The target was the bacterial 3-isopropylmalate dehydratase small subunit.

Target sequence: MMKGKAHCYPRDHINTDEIIPARYLNMDQERELAAHAMEDIDKTFVKKVNEGDFIVAGEDFGCGSSREHAVWALRGAGIRAVIAGSFARIFYRNCINNGFLAVECPEAVQKVHTGDSLTIDVKSGKILNETKQESYTFTPVPDFALQILESGGLMKTIIQKVKA

Starting antibody Fv, numbered sequentially along each chain: VH: QVHLQQSGAELLRPGTSVKMSCKASGYTFTDHFIGWTKQRPGHGLEWIGDIDPLDGFINYNEKFKGKATLTADKSSSTAYMQFSSLTSEDSAIYYCARILILEKGTFIMDYWGQGTSVTVSS VL: DIILTQDELSNPVTSGESVSISCRSSKSLLELPGKSTFNWFLQRPGQSPQLLIYLISKRFSGVSDRFSGSGSGTDFTLEISRVKAEDVGVYYCQQDNNSRSTFGGGTKLEIK

Predicted starting complex, target first:
């Protein structure tokens, strides 16, 4: 069960340059990138986000380049999951590989507003909007992705399987 | 040229409420958060919360949730803080300050109001 | 919550001397999740606080180069060289982690 507040950007095609500007890609520390997360969309994002919060966005979130820095920036800023109408394929794979949750839920995109308190239950595939007293159902996460998310990323999953 | 003008001193009874104001001038009001701090005599500074006047987004110190209410009126370039259920522990000087967002996500309180003195008498 | 502790200065300072003001954090700011910053303020008698130093060591616009900040982790220091009468007041350290700010208790600077 994940609990946090929503930060809504209901625009389609939010690209990786908007998530983390290319001018910061020489940084390799998650905390350094986090200070600039979403900077070109909303310069106040890093002030408003708290640990455990969520992004809510439109279609094709994470389009553009394949850079993993976008995932690192969002996670470092305290974002626990992105809820979107859909994700760019490479961004979605980067999320799974880094143990970061990406949730496809078009209904939430239409109904959630910034500041709403959400609870996400990954196993049941439900999002509870505690502010609005609503519930949304999202596409269940595939079992292979759940294993990677629970282990904290692809490399950690491989290490655990070798030791077992 | 940036100036934050706060409302005057208040003398109040326990159990009542107070609403104080912070009028901004010399900059675009909606471009910056307004933060609020409490200073009791002989004590340091205590952060209460801050508000984005553009959309009304608020960060509260958990200690002041339910006690403090932050609002902003874009048309008058004025931020407000309301305290409810006043006690003697609420007697303090309350400051508003402009919050500037700089590179690397740095948030600084660069310009402060003159303070509003609140006294709660028993 | 992150507690910032500031010590009192043991003696009033002679004009022209240098002074160091310390601030200790209850938790390492390098080990906290998310975003952190560390600032210094001066409150002169009868005035509101004014920003001196931000991001540990960067001087705010118009602040004299007699002020410098340093530190990391849990230990932070404000240095004031060639102390002047205008430096009298209370110095506060401040940390912000994920938009949750705390201040130190203040260090009073007096000149004899």
């Amino acid at each position: 069960m994940m609990k946090g507040k929503a930060h809504c950007y209901p625009r389609d095609h939010i690209n990786t340059d908007e998530i983390i500007p290319a001018r910061y890609l020489n940084m390799d520390q998650e905390r350094e990138l986090a200070a600039h997360a979403m900077e070109d969309i909303d310069k106040t994002f890093v002030k408003k986000v708290n640990e455990g919060d969520f992004i809510v966005a439109g279609e094709d979130f994470g389009c553009g380049s394949s850079r993993e820095h976008a995932v690192w920036a969002l996670r470092g800023a305290g974002i626990r999951a992105v809820i979107a109408g859909s994700f760019a394929r490479i961004f979605y794979r980067n999320c799974i590989n880094n143990g970061f949750l990406a949730v496809e839920c078009p209904e939430a995109v239409q109904k959630v507003h910034t500041g709403d308190s959400l609870t996400i239950d990954v196993k049941s595939g439900k999002i509870l909007n505690e502010t609005k007293q609503e519930s949304y159902t999202f596409t269940p996460v595939p079992d292979f992705a759940l294993q990677i998310l629970e282990s904290g990323g692809l490399m950690k999953t491989i290490i655990q399987k070798v030791k077992a | 040229q940036v100036h934050l003008q706060q409302s005057g001193a208040e003398l109040l009874r326990p159990g009542t409420s107070v609403k104080m104001s912070c009028k901004a001038s010399g900059y675009t009001f909606t471009d910056h958060f307004i933060g609020w701090t409490k200073q009791r005599p002989g004590h340091g500074l205590e952060w209460i919360g801050d508000i984005d006047p553009l959309d009304g987004f608020i960060n509260y110190n958990e200690k002041f949730k339910g006690k403090a209410t932050l609002t902003a009126d874009k048309s008058s370039s004025t931020a407000y803080m309301q305290f409810s259920s006043l006690t003697s522990e609420d007697s303090a000087i309350y400051y508003c300050a402009r919050i500037l967002i700089l590179e690397k996500g740095t948030f600084i309180m660069d310009y402060w109001g003159q303070g509003t003195s609140v006294t709660v008498s028993s | 919550d992150i507690i910032l502790t500031q010590d009192e200065l043991s003696n009033p300072v002679t004009s022209g001397e240098s002074v160091s003001i310390s601030c200790r954090s209850s938790k390492s700011l390098l080990e906290l999740p998310g975003k952190s910053t560390f600032n210094w303020f001066l409150q002169r008698p009868g005035q509101s606080p004014q920003l001196l130093i931000y991001l540990i060591s960067k001087r705010f616009s118009g602040v004299s180069d007699r002020f410098s900040g340093s530190g990391s982790g849990t230990d932070f220091t404000l240095e004031i060289s060639r102390v002047k009468a205008e430096d009298v007041g209370v110095y506060y350290c401040q940390q912000d982690n994920n938009s949750r700010s705390t201040f130190g208790g203040g260090t009073k600077l007096e000149i004899k």

Every structure and binding effect described here came from prediction, and none from measurement.

## Candidate 1: VH H32Y

The VH H32Y variant showed reduced predicted binding compared with the starting design, which remained the current lead. VH H32, in CDR-H1, had no steady contact with the target, and the variant could not be placed with confidence. The contacts did not explain the loss, though a larger ring might have disturbed neighbouring VH F33, which lay against target T44, K47 and K48.

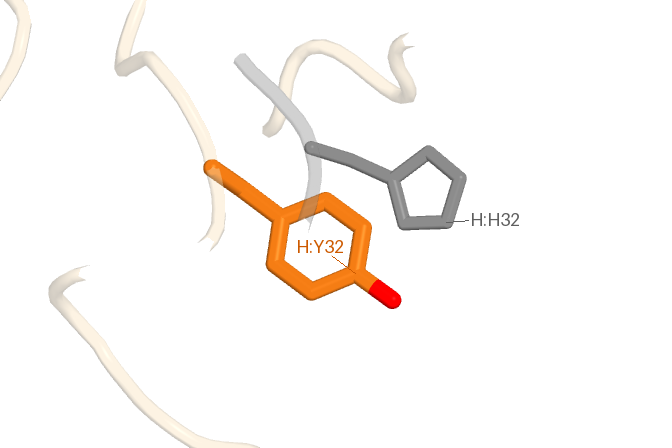
VH H32Y, with no target residue near enough to draw; close-ups show the old side chain in gray, the new in orange and the target in blue. Dashes in these pictures mark polar contacts in a single prediction; the text follows the consensus of the predictions, so the two can differ.

## Candidate 2: VH I101E

In silico, the VH I101E variant's affinity declined relative to the current lead. VH I101, in CDR-H3, had rested against target T44 and K47, and with glutamate no reliable binding geometry emerged. An acid near a lysine can look attractive, but lysine also has a long hydrocarbon stem, and this position probably needed to supply nonpolar packing.

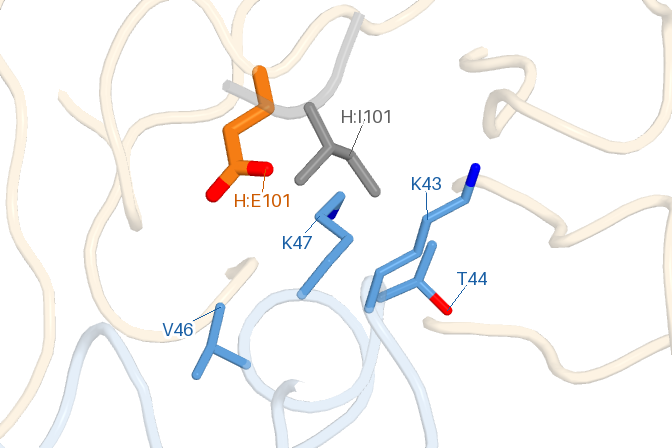
VH I101E beside target K43, T44, V46 and K47.

## Candidate 3: VH F33M and F57M

With VH F33M and F57M applied, contact with the target was expected to weaken. VH F33 had covered target T44, K47 and K48, while VH F57 in CDR-H2 had met target H7, K48 and T114. The variant's placement was uncertain. Methionine is hydrophobic but lacks a ring's rigid, flat face, which may have mattered at either position.

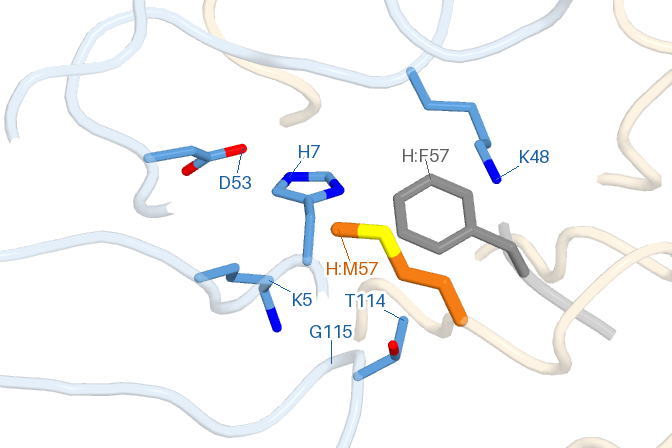
VH F57M among target K5, H7, K48, T114 and G115.

## Candidate 4: VH F57L and I101L

Following VH F57L and I101L, the modelled complex was less stable. These conservative edits altered the side chains facing target H7, K48 and T114 (VH F57) and target T44 and K47 (VH I101), and left no trustworthy pose. Hydrophobicity alone was apparently not enough, and shape probably mattered at one or both sites.

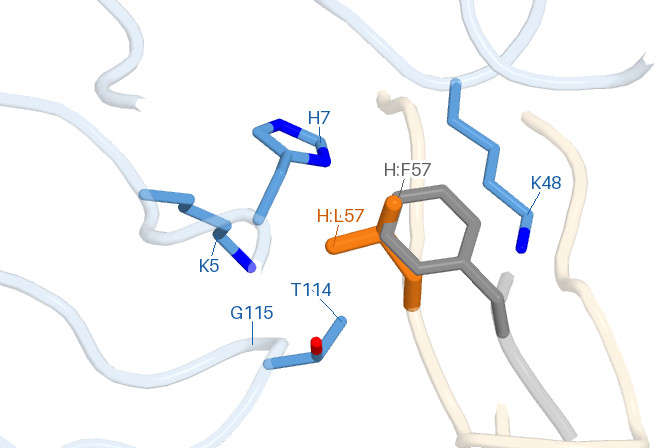
VH F57L near target H7, K48 and T114.

## Candidate 5: VH D50N and F57V

Per the model, VH D50N with F57V probably lowered affinity for the target. VH D50, in CDR-H2, had formed a salt bridge with target K47, which neutral asparagine cannot do. Valine also offered much less surface to target H7, K48 and T114 than phenylalanine. Either edit could have been responsible, and the new pose was too uncertain to interpret.

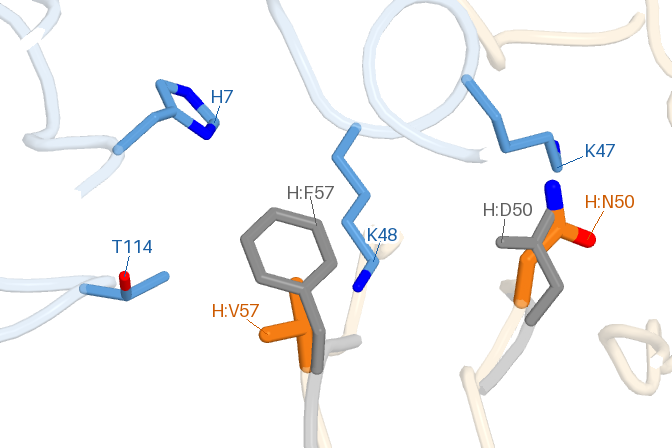
VH D50N and F57V, overlaid on the earlier pose, with target H7, K47, K48 and T114.

## Candidate 6: VH D31N

The VH D31N variant showed weaker predicted binding and no dependable pose. VH D31, in CDR-H1, had only grazed target K43, so direct contact explained little. The edit did remove a negative charge facing a patch that included target K43, K47 and K48, and longer-range attraction may have suffered.

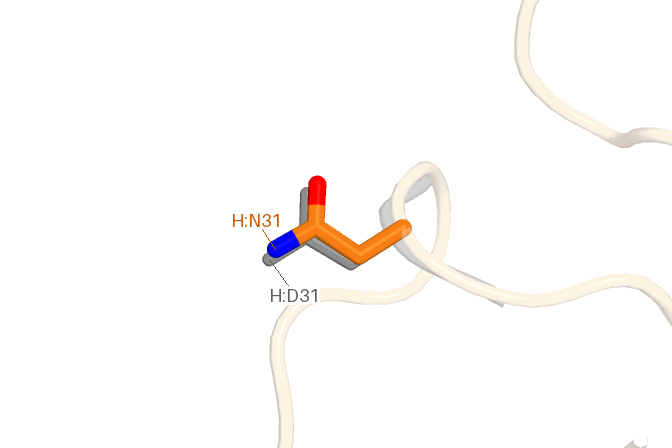
VH D31N, overlaid on the earlier pose, with no target residue close enough to draw.

## Candidate 7: VH K104T and VL N98G

For VH K104T with VL N98G, affinity fell below the current lead's in silico. VH K104 had reached from CDR-H3 to target H36, while VL N98 in CDR-L3 had just brushed target N50. No convincing complex was obtained. Threonine may have been too short, or glycine may have loosened its loop.

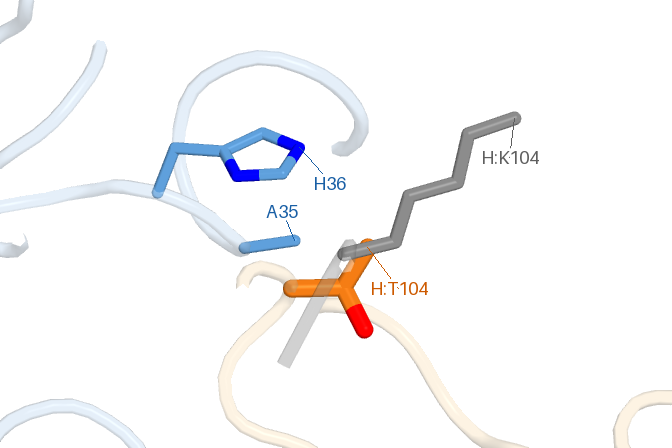
VH K104T, overlaid on the earlier pose, near target A35 and H36.

## Candidate 8: VL G34N and S99D

When VL G34N and S99D were applied, the predicted hold on the target weakened. VL G34, in CDR-L1, had made only glancing contact with target R31 and G76, while VL S99 in CDR-L3 had hydrogen-bonded to the backbone of target K47. The variant's position was unresolved. Aspartate normally cannot donate a hydrogen bond, a possible drawback if the partner was a backbone carbonyl.

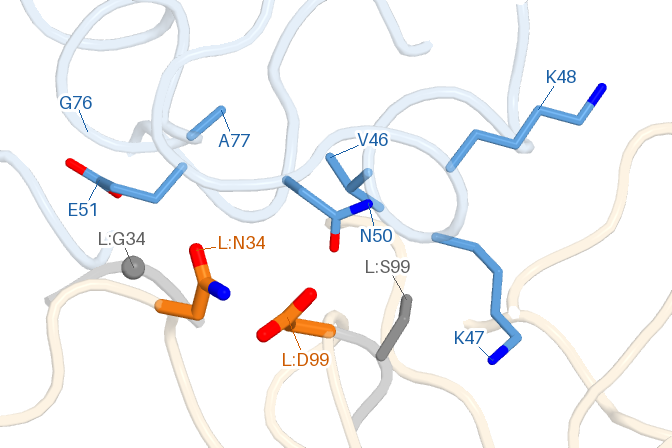
VL G34N and S99D, overlaid on the earlier pose, with target V46, K47, N50, G76 and A77.

## Candidate 9: VL G34F

Following VL G34F, the modelled complex was more stable, and this candidate became the current lead. Where glycine had skimmed target R31 and G76, the ring settled against target A34, A35, V46 and A77. These small nonpolar side chains, all in helices, plausibly gave it a surface to bury that glycine had left unused. Next door, VL K35 gained a hydrogen bond to the backbone of target V49.

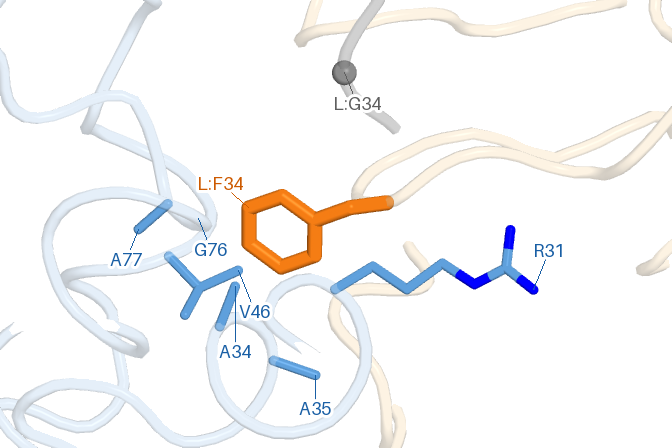
VL G34F, with the old binder overlaid on the new pose, beside target A34, A35, V46 and A77.

## Candidate 10: VH D50E and F57E

According to the model, VH D50E with F57E probably lowered affinity sharply. In the current lead, VH D50 paired with target K47 and VH F57 leaned on target K48. The variant had no reliable pose. Glutamate kept the charge at VH 50 but may have been too long, while at VH 57 it gave up the ring. Simply offering acids to these lysines was not enough.

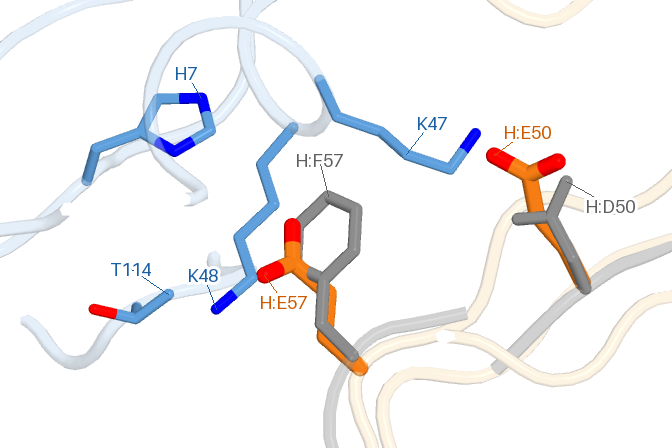
VH D50E and F57E, overlaid on the earlier pose, with target H7, K47, K48 and T114.

## Candidate 11: VH F33Y and VL S99R

The variant with VH F33Y and VL S99R showed greatly reduced predicted binding and could not be confidently positioned. Both original residues had touched target K47, VH F33 by packing and VL S99 by hydrogen bonds to its backbone and side chain. Arginine may have crowded and repelled that lysine, or tyrosine's hydroxyl may have fitted poorly.

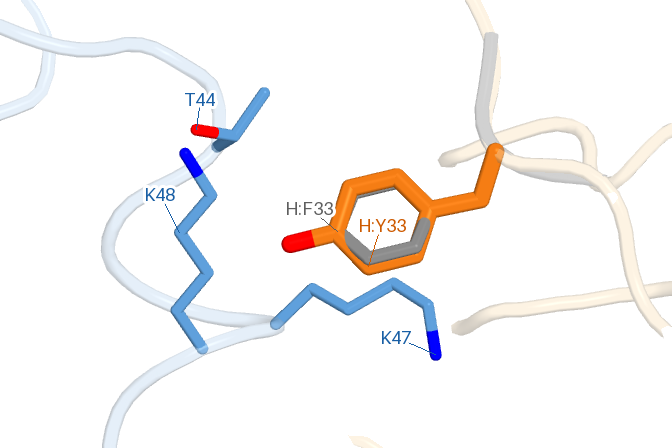
VH F33Y, overlaid on the earlier pose, against target T44, K47 and K48.

## Candidate 12: VL K35R and S99N

In silico, affinity with VL K35R and S99N improved greatly, and the pair joined VL G34F in the current lead. VL K35 had packed against target V46 and hydrogen-bonded to the backbone of target V46 and V49. Arginine kept all that, added packing and a backbone hydrogen bond with target K47, and bonded to target N50. Its broad guanidinium group can donate in several directions, which likely suited this stretch of accessible backbone.

VL N99 preserved serine's hydrogen bonds to target K47. Elsewhere, VH F57 picked up target T114 and G115, while VL F34 lost target A77. The new contacts pointed toward arginine, but neither edit was tested alone.

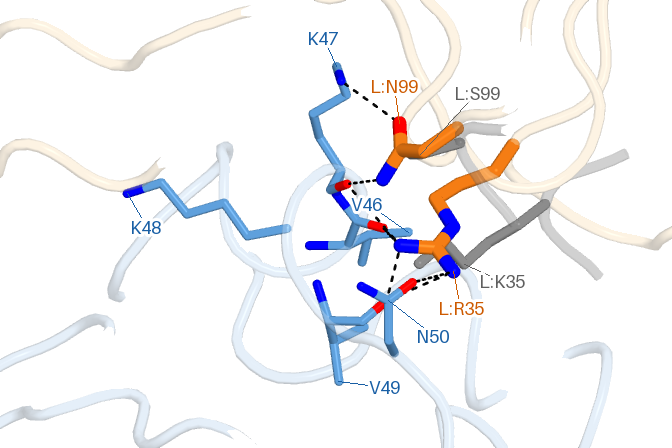
VL K35R and S99N along target V46, K47, K48, V49 and N50.

## Candidate 13: VH F57H and I58P

With VH F57H and I58P applied, contact with the target was expected to weaken substantially. VH F57 had spanned target K5, H7, K48, T114 and G115, whereas histidine only grazed target K5. Proline lost the faint contact between VH I58 and that same lysine. VL F34 regained target A77, but VL P33 came off target R31 and VL R35 stopped packing against target K47. The smaller, more polar ring probably covered this patch poorly, although proline may also have distorted CDR-H2.

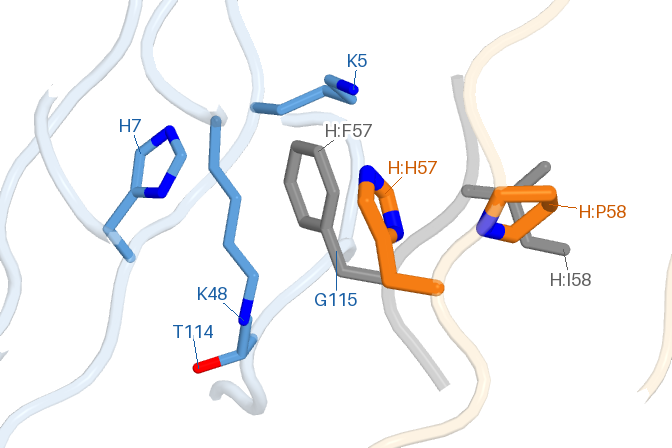
VH F57H and I58P near target K5, H7, K48, T114 and G115.

## Candidate 14: VH K104Y and VL N99L

Following VH K104Y and VL N99L, the modelled complex was far less stable, with no well-defined pose. VH K104 had lain against target A35 and H36, and VL N99 had hydrogen-bonded to target K47. Leucine's side chain cannot make such bonds, which was a plausible cause, though a stiff ring might also have fitted badly at VH 104.

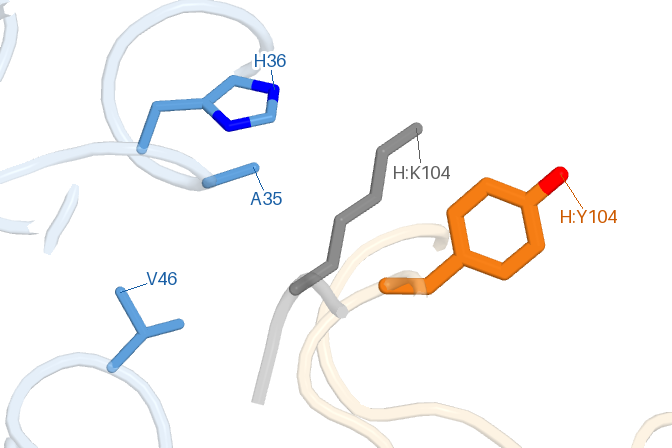
VH K104Y, overlaid on the earlier pose, near target A35, H36 and V46.

## Candidate 15: VH F57L and VL F34V

Per the model, VH F57L with VL F34V probably cut affinity by a wide margin. Leucine kept target H7 and K48 but lost K5, T114 and G115. Valine touched target R31 in place of A34, A35 and V46. Both smaller side chains seemed unable to cover the surface that the rings had.

VH N59 and VL N99 gained hydrogen bonds to target N50. However, packing was lost between VH D52 and target K48 and between VL P33 and target R31, as was the bond from VL R35 to the target K47 backbone.

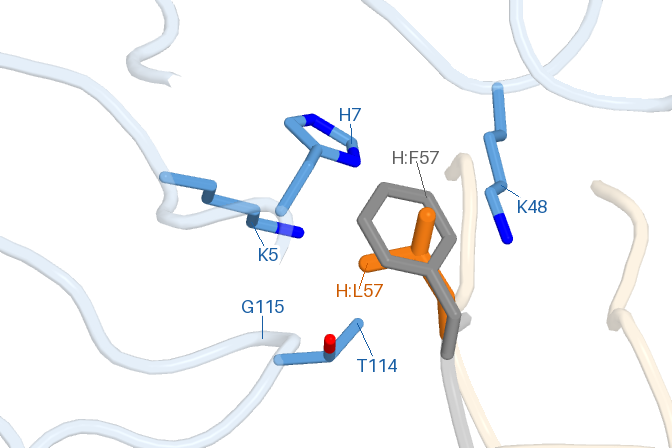
VH F57L among target K5, H7, K48, T114 and G115.

## Candidate 16: VH I101P and VL F34G

The variant with VH I101P and VL F34G showed much weaker predicted binding. Proline made no steady contact where isoleucine had met target T44 and K47. Glycine gave up target A34, A35 and V46 and again only skimmed R31 and G76.

The binder shifted. VH I99 and VL N99 gained packing against target K47, but VH F57 lost target G115, VH K104 lost target A35 and VL P33 lost target R31. Removing both nonpolar anchors probably let it slip, and the reversal at VL 34 agreed with candidate 9.

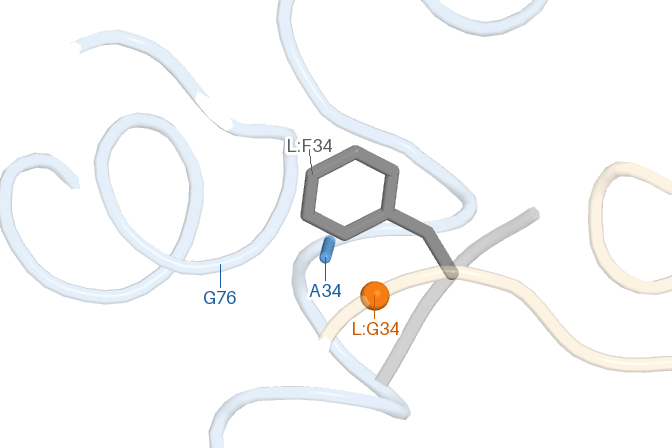
VL F34G, with the old binder overlaid on the new pose, near target A34 and G76.

## Candidate 17: VH F33E and I108A

For VH F33E with I108A, affinity in silico rose above the current lead's, and both edits were kept. Glutamate gave up the ring's contact with target K48, but still packed against target T44 and K47 and added a salt bridge to K47. VH N59 and VL N99 gained hydrogen bonds to target N50, while VL R35 lost its own.

The salt bridge was the likeliest benefit, and one that methionine and tyrosine could not have offered here. VH 108, in CDR-H3, had no steady target contact before or after, but an indirect contribution could not be excluded.

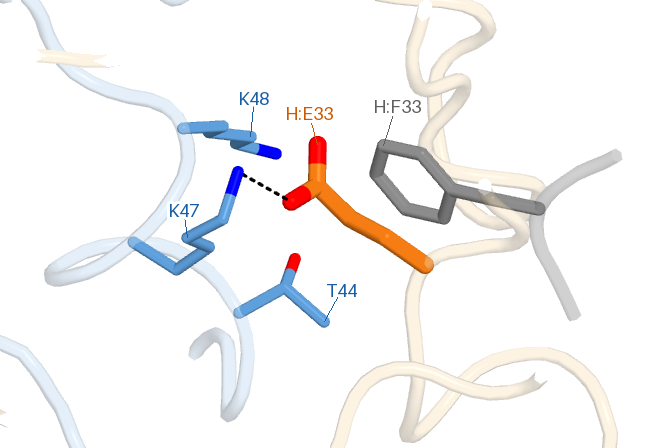
VH F33E beside target T44, K47 and K48.

## What the predictions favored

Candidate 17 was the best design overall, carrying VH F33E and I108A with VL G34F, K35R and S99N. Its interface was modelled with confidence, and its predicted binding was far better than the starting design's.

Final sequence: VH: QVHLQQSGAELLRPGTSVKMSCKASGYTFTDHEIGWTKQRPGHGLEWIGDIDPLDGFINYNEKFKGKATLTADKSSSTAYMQFSSLTSEDSAIYYCARILILEKGTFAMDYWGQGTSVTVSS VL: DIILTQDELSNPVTSGESVSISCRSSKSLLELPFRSTFNWFLQRPGQSPQLLIYLISKRFSGVSDRFSGSGSGTDFTLEISRVKAEDVGVYYCQQDNNNRSTFGGGTKLEIK

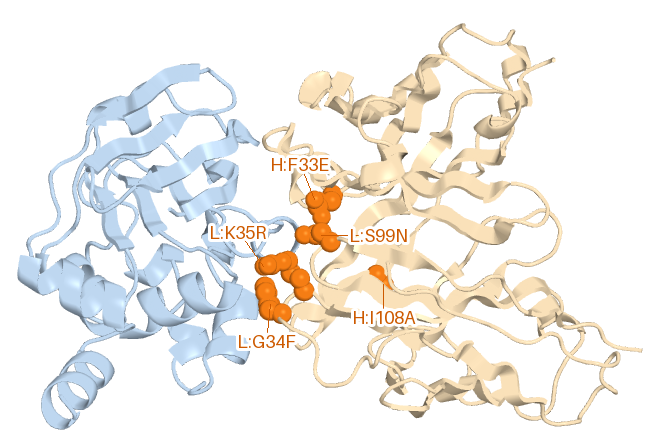
The final complex, with the target in pale blue, the binder in pale orange and side chains that differ from the start as orange spheres.

The predictions favored a binder built around target K47 and K48, engaging both their charges and their hydrocarbon stems. Acids at VH 33 and 50 paired with target K47, and those at VH 52 and 55 with target K48, while VH I99, I101 and F107 packed against K47.

They also favored phenylalanine on either flank: at VL 34 against target A34, A35, V46 and A77, and at VH 57 across target K5, H7, K48, T114 and G115. Every candidate replacing VH F57 fared worse, though each carried a second edit.

Polar side chains suited the target stretch from V46 to N50. In the final model, VL R35 hydrogen-bonded to the backbone of target V49 and A77, VH N59 to the target K48 backbone and N50, and VL N99 to target K47 and N50. Serine or asparagine worked at VL 99, whereas aspartate, arginine and leucine appeared only in losing pairs.

The modelled outcomes argued against shrinking either flanking ring, putting an acid at VH 101, or neutralizing VH D31. Paired edits also cast doubt on changing VH D50 or K104, and even VH H32, with no steady contact, did not tolerate tyrosine. Added negative charge appeared in a gain only at VH 33, where glutamate could pair with target K47 while still packing against it.